# Tuning a minibinder against a Bartonella invasion associated locus B protein

A methionine on a beta strand was the landmark of this site, with side chains from the binder's sheet and helix gathered around it. It belonged to the target, an invasion associated locus B family protein from Bartonella, and the binder was a 66-residue miniprotein. Every structure and binding effect here was computed, so treat them as plausible estimates rather than measurements.

Target sequence: MMKRQNILMKIFFVFALLCKSESFANENSNIYTVQPPHLSIPKGEPGETRRIIMQFYHWTLICDETQKFKQGICNVTQTVHDHDDNTIFSWSLVATKNGQAIMLFRTLPNADINVPIRVFMEGVKKPILIDYTQCNETVCLAQSPVGPILSKQIEKDKKVRISYKIKEGKIFSFIVPFKGLRAALNSLQR

Starting binder: MLKVKMWIEDSNGIPVYYVLFELNDDDKVVKAEIYDLKKKKFIKEIEEFEDLSKIIMDFTREVFFD

That methionine was target M54, and binder V4, M6, F21, L52 and I56 lay against it. The binder's first strand ran alongside, making backbone hydrogen bonds from K5, W7 and E9 to target Q55, I53 and R51. Binder S11 continued the pairing to target T49, while binder D27 formed a salt bridge with target R182.

All changes below were in the binder. Each mutant was made from and compared with the template, meaning the best design up to that point.

## W7->V

W7->V was predicted to bind about as well as the template. This first-strand tryptophan had rested against target I53 and Q55, and valine gave up that packing while keeping the backbone hydrogen bond to I53. The strand pairing apparently mattered more here than the large ring. The template kept W7.

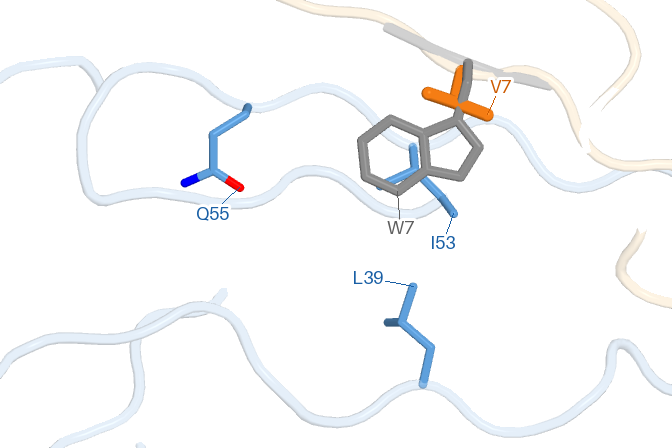
W7->V beside target L39, I53 and Q55, with the old side chain in gray, the new one in orange and target residues in blue. The close-ups each come from a single predicted structure, whose polar contacts are dashed; the text goes by what most predictions agree on, which may be fewer bonds.

## L2->M

With L2->M, predicted binding improved. Leucine, near the start of the first strand, had touched target Y57, and methionine held that contact while also reaching target A183. Its longer, flexible side chain probably spanned this nonpolar patch more easily. M2 joined the template.

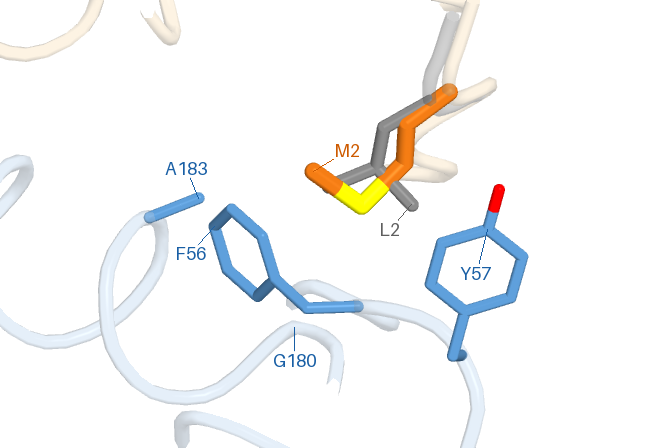
L2->M among target F56, Y57, G180 and A183.

## E9->R/D27->N

The mutant E9->R/D27->N was predicted to bind far worse. In the template, binder E9 had paired with the backbone of target R51 and leaned on I53, while binder D27, in the third strand, met target R182 and A183. The mutant could not be placed reliably, so its contacts were unknown. Both changes removed negative charge near a target arginine, and one added positive charge, which made electrostatics a plausible cause. Neither was kept.

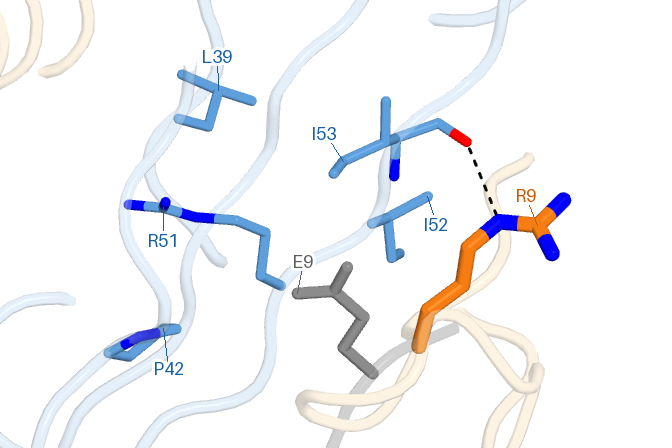
E9->R with target L39, P42, R51, I52 and I53.

## K3->E/E9->Q

Predicted binding was worse for K3->E/E9->Q. On the first strand, position 3 only grazed target Q55 with either side chain, and Q9 preserved glutamate's contacts with target R51 and I53. Elsewhere, binder M2 gained a contact with target G180, but binder V4 lost its packing against target M54. That loss, or the missing charge near target R51, could have been responsible, and the two changes could not be separated. The template stood.

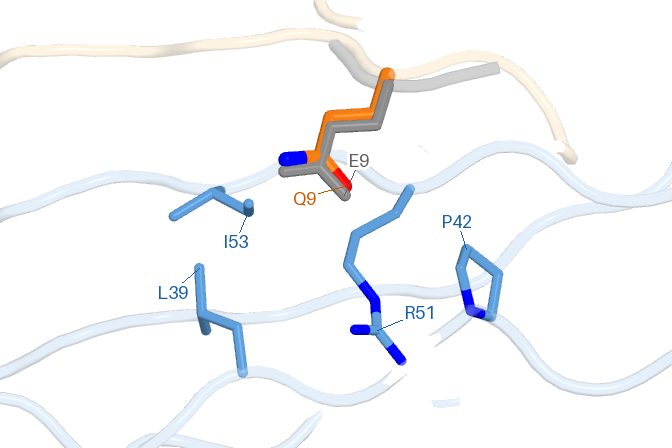
E9->Q next to target L39, P42, R51 and I53.

## D10->N/F65->W

D10->N/F65->W was predicted to bind better. In the binder's C-terminal loop, F65 had only brushed target Q67, whereas tryptophan spread across target E48, T49, R50, E65, T66 and Q67. Position 10, at the end of the first strand, stayed in light contact with target P42 and T49 and lost its slight touch on R50.

A broad indole ring can lie over the aliphatic parts of polar side chains, so the tryptophan offered a likely explanation, although it was not tested alone. Both changes were carried forward.

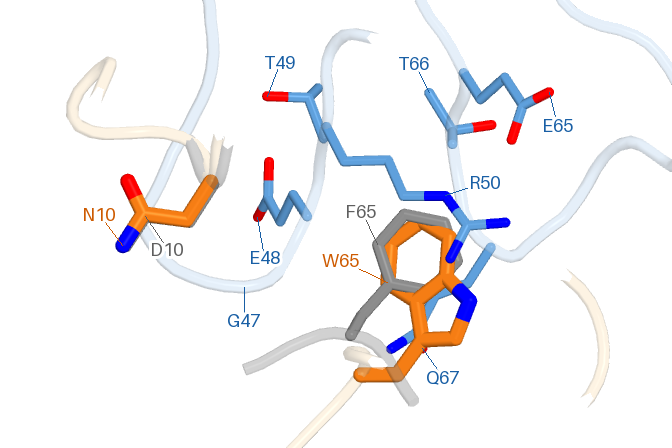
F65->W/D10->N, with the old binder laid onto the new pose, near target G47 to R50 and E65 to Q67.

## E9->D/I56->A

The prediction for E9->D/I56->A was far worse binding. Binder E9 had contacted target R51 and I53, and I56, in the binder's helix, had covered target M54. No dependable complex emerged for comparison. Aspartate kept the charge but shortened its reach, and alanine removed much of a hydrophobic side chain from the central cluster. Either could have done the damage, and both were dropped.

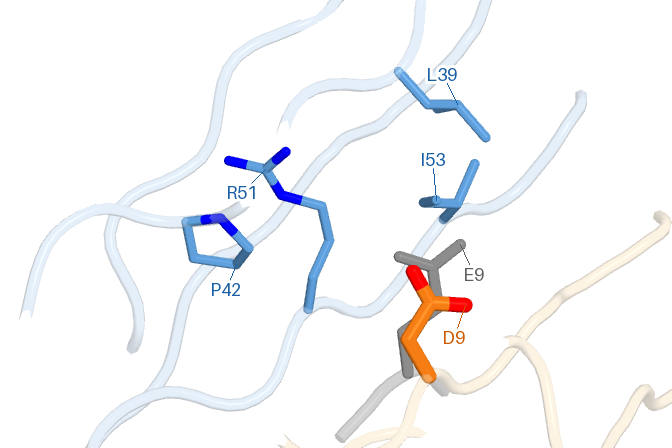
E9->D alongside target L39, P42, R51 and I53.

## N10->G

N10->G weakened predicted binding. Like asparagine, glycine made only glancing contact with target P42 and T49, and it also skimmed R50. Next door, binder S11 gained a hydrogen bond to the backbone of target E45 and lost its packing on P46. Glycine may have loosened the end of the strand and shifted the following loop. N10 stayed.

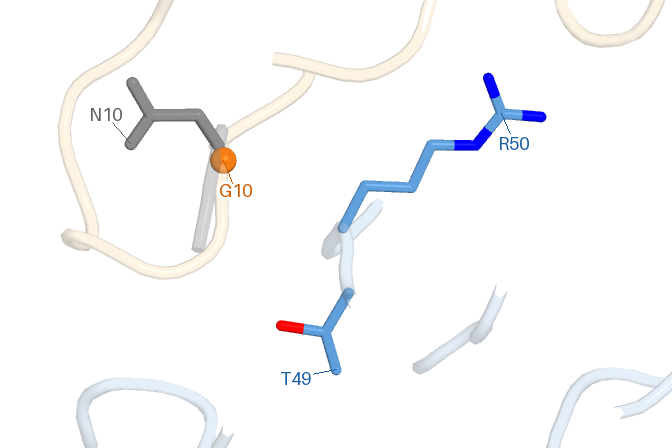
N10->G near target T49 and R50.

## K5->R

K5->R left predicted binding essentially unchanged. Arginine kept the first strand's backbone hydrogen bond with target Q55 and added a side-chain hydrogen bond to the same residue. Such bonds compete with water and restrain a flexible side chain, which may be why this one brought no clear benefit. The change was not adopted.

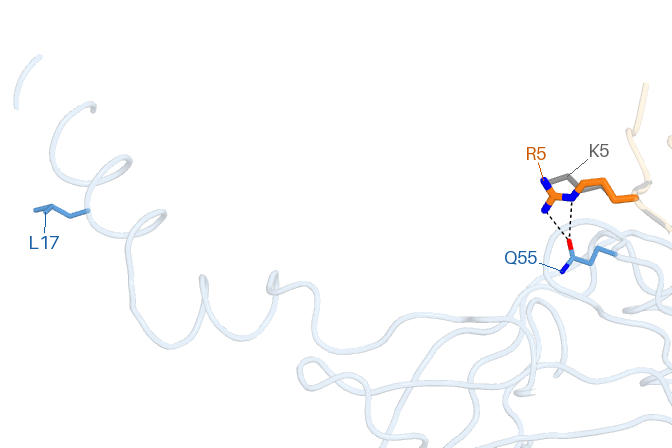
K5->R with target L17 and Q55.

## M2->A/N10->D

M2->A/N10->D was predicted to bind much worse. In this template, binder M2 had nestled against target F56, Y57, G180 and A183, while binder N10 lightly touched target P42 and T49. The mutant gave no trustworthy pose. Alanine was presumably too short to fill methionine's place, but the return of aspartate at position 10 could also have contributed. The template retained M2 and N10.

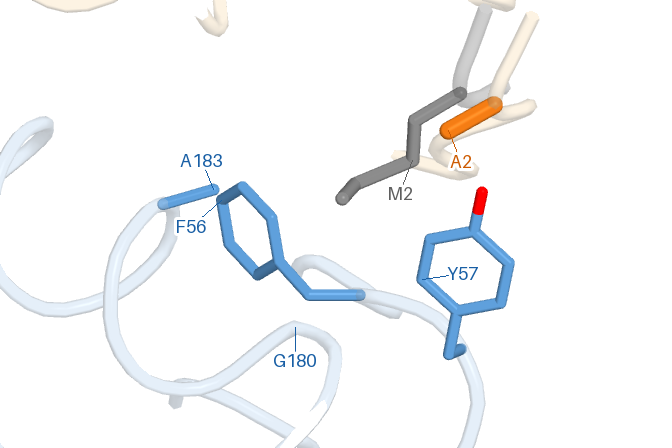
M2->A amid target F56, Y57, G180 and A183.

## K40->Q

Predicted binding held about level with K40->Q. Neither lysine nor glutamine at this fourth-strand position made lasting contact with the target, so removing the charge probably had little to act on. The template remained as it was.

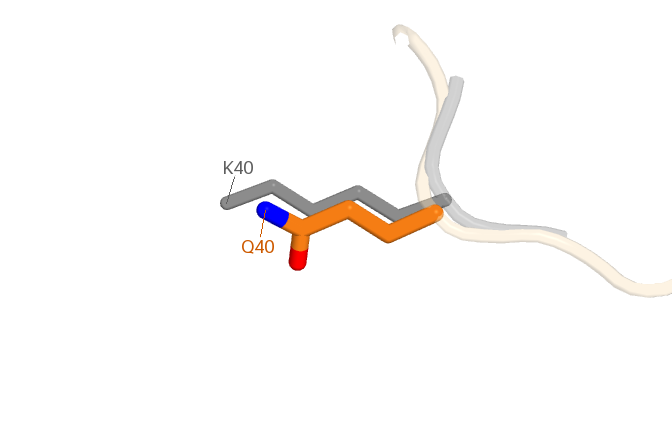
K40->Q, with no target residue near enough to draw.

## K5->L/M57->W

The pair K5->L/M57->W was predicted to bind worse. Leucine preserved the backbone hydrogen bond to target Q55, and tryptophan in the binder's helix lay against target R190, as methionine had. These unchanged contacts did not explain the decline or show which change caused it. Both were discarded.

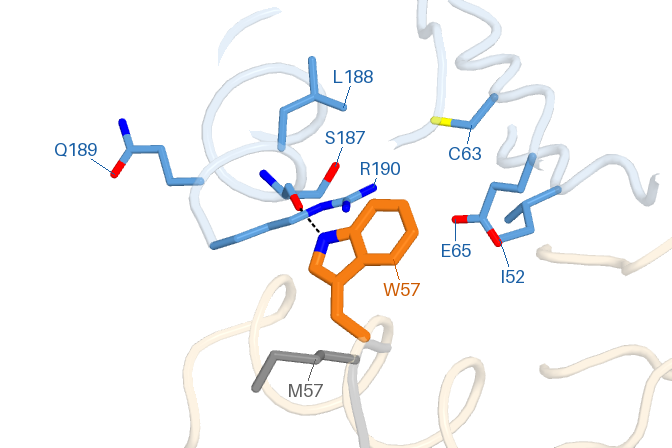
M57->W with target I52, C63, E65 and S187 to R190.

## I8->T/F64->Y

For I8->T/F64->Y, predicted binding was far worse. Threonine in the first strand kept isoleucine's contact with target R50 and added I52, while loop position 64 grazed target R50 with either ring. The losses lay elsewhere, in the hydrogen bonds from binder S11 to target T49, binder S53 to target Q189, and binder T60 to target R50.

Both changes put a hydroxyl on a formerly nonpolar position, which may have disturbed how the binder's strand and helix sat together. Neither went forward.

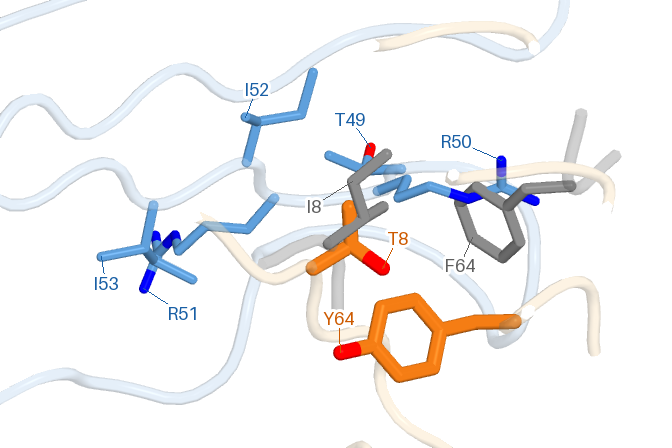
I8->T/F64->Y beside target T49, R50, R51, I52 and I53.

## K3->R

K3->R made no appreciable difference to predicted binding. Arginine had the same positive charge as lysine and the same faint contact with target Q55, consistent with a peripheral role for this first-strand side chain. K3 was retained.

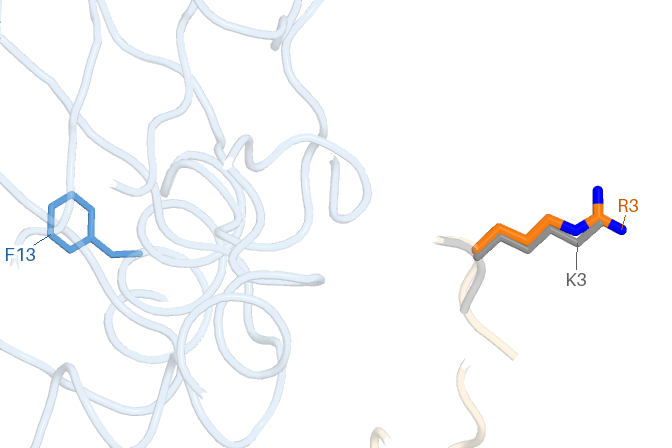
K3->R shown with target F13.

## K5->P

K5->P was predicted to bind better. Proline kept the backbone hydrogen bond with target Q55 and added packing against it. Meanwhile, binder W7 lost its contact with target Q55, and binder S11 lost both its packing on target P46 and its hydrogen bond to the target G47 backbone.

Proline often disrupts strands because it has no amide hydrogen, but its carbonyl can still accept a hydrogen bond. Here the ring may have held the backbone in a suitable shape while supplying a close contact that lysine, arginine and leucine had not made. P5 entered the template.

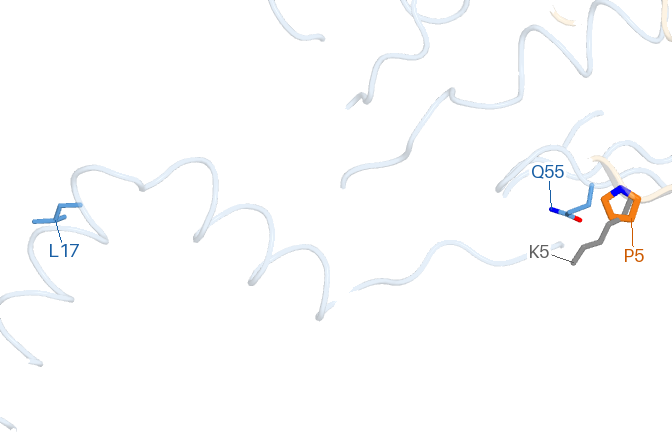
K5->P next to target L17 and Q55.

## N10->S

Binding was predicted to be worse after N10->S. Asparagine had skimmed target P42 and T49, and serine reached only T49. So faint a contact hardly accounted for the result. Since glycine had also fared worse, asparagine may have suited the local shape at the end of the strand, and it stayed.

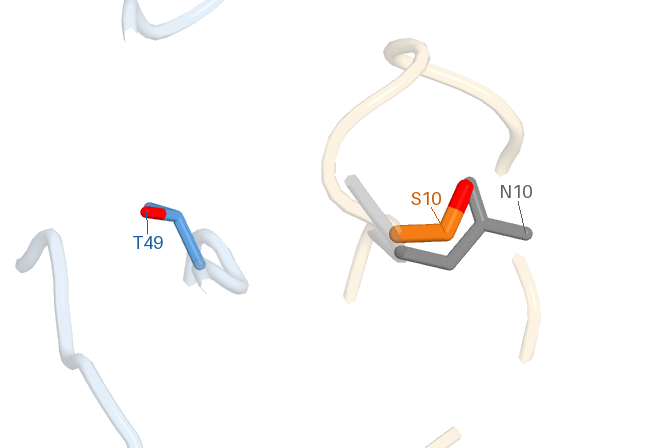
N10->S beside target T49.

## S11->D

The S11->D mutant was predicted to bind worse. In the loop after the first strand, serine had touched target G44 and T49, bonded to the backbone of target E45 and paired backbone to backbone with T49. Aspartate instead lay against target P46 and G47 and bonded to the G47 backbone. The larger, charged side chain seemingly drew the loop away from the strand pairing. The template kept S11.

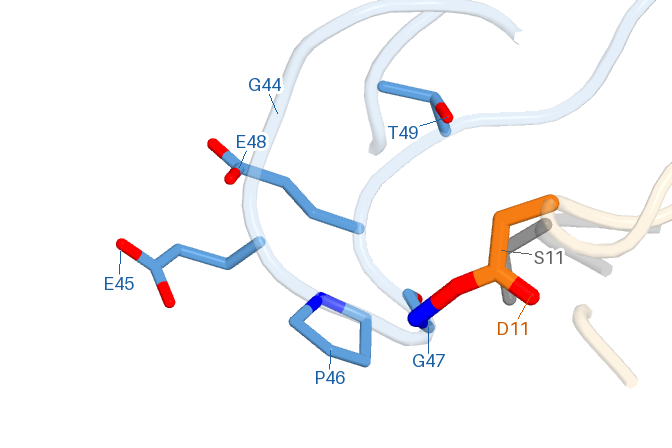
S11->D along target G44, E45, P46, G47, E48 and T49.

## D58->K/T60->I

D58->K/T60->I gave better predicted binding. Both positions lay in the binder's helix, and position 58 had no persistent target contact before or after. Binder T60 had made a backbone hydrogen bond to target R50 and packed against I52, whereas isoleucine only brushed R50.

The gains appeared elsewhere: binder R61 took up a backbone hydrogen bond to target R50, and binder W7 and L37 met target F15 and F12, respectively. This suggested an indirect effect, perhaps a resettling of the binder, that could not be assigned to either change alone. Both were kept.

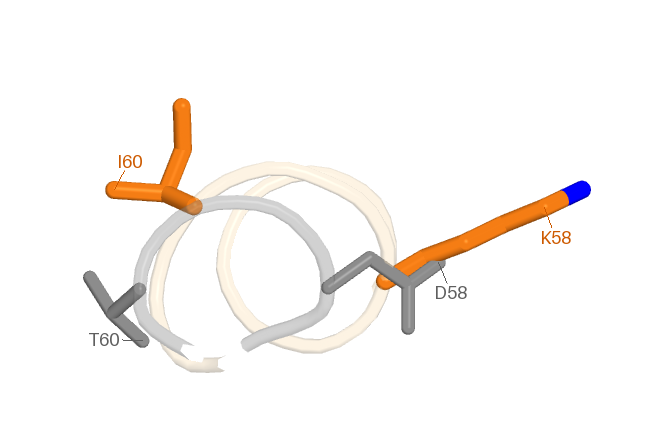
T60->I/D58->K, with the old binder laid onto the new pose and no target residue near enough to draw.

## The resulting design and what the predictions favored

The best design carried L2->M/K5->P/D10->N/D58->K/T60->I/F65->W. It was predicted to bind far better than the starting binder, and its interface was modelled with confidence.

Final binder: MMKVPMWIENSNGIPVYYVLFELNDDDKVVKAEIYDLKKKKFIKEIEEFEDLSKIIMKFIREVFWD

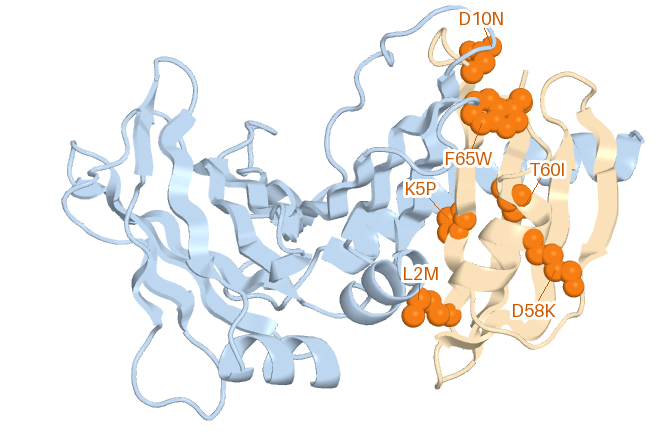
The whole final complex, with the target in pale blue, the binder in pale orange and side chains that differ from the start as orange spheres.

The predictions favored a binder strand paired with target R51, I53 and Q55, backed by hydrophobic V4, M6, F21, L52 and I56 around target M54. Along that strand they preferred methionine at position 2, reaching target Y57 and A183, proline at 5, and asparagine over glycine or serine at 10. Serine was preferred to aspartate at 11, although it was no longer among the final contacts. Valine at 7, arginine at 3 and glutamine at 40 were tolerated without benefit.

Around that core, the favored design laid a large aromatic, W65, across target T49, R50 and E65 to Q67, and carried K58 and I60 together in its helix. Binder W7, Y18, Y35 and L37 offered aromatic or aliphatic surfaces to F15, I11, L8 and F12 on the target's N-terminal helix. Binder D27, R61 and E62 supplied opposite charges to target R182, E65 and K70.

The predictions argued against shrinking binder M2 or I56, replacing the acidic E9 or D27, adding hydroxyls at 8 and 64, and combining leucine at 5 with tryptophan at 57. Those warnings all came from paired changes, so the blame on any one position remained an inference. Overall, the predictions favored preserving the strand pairing, the hydrophobic cover over target M54 and the acids near target arginines, while extending the packing at the edges.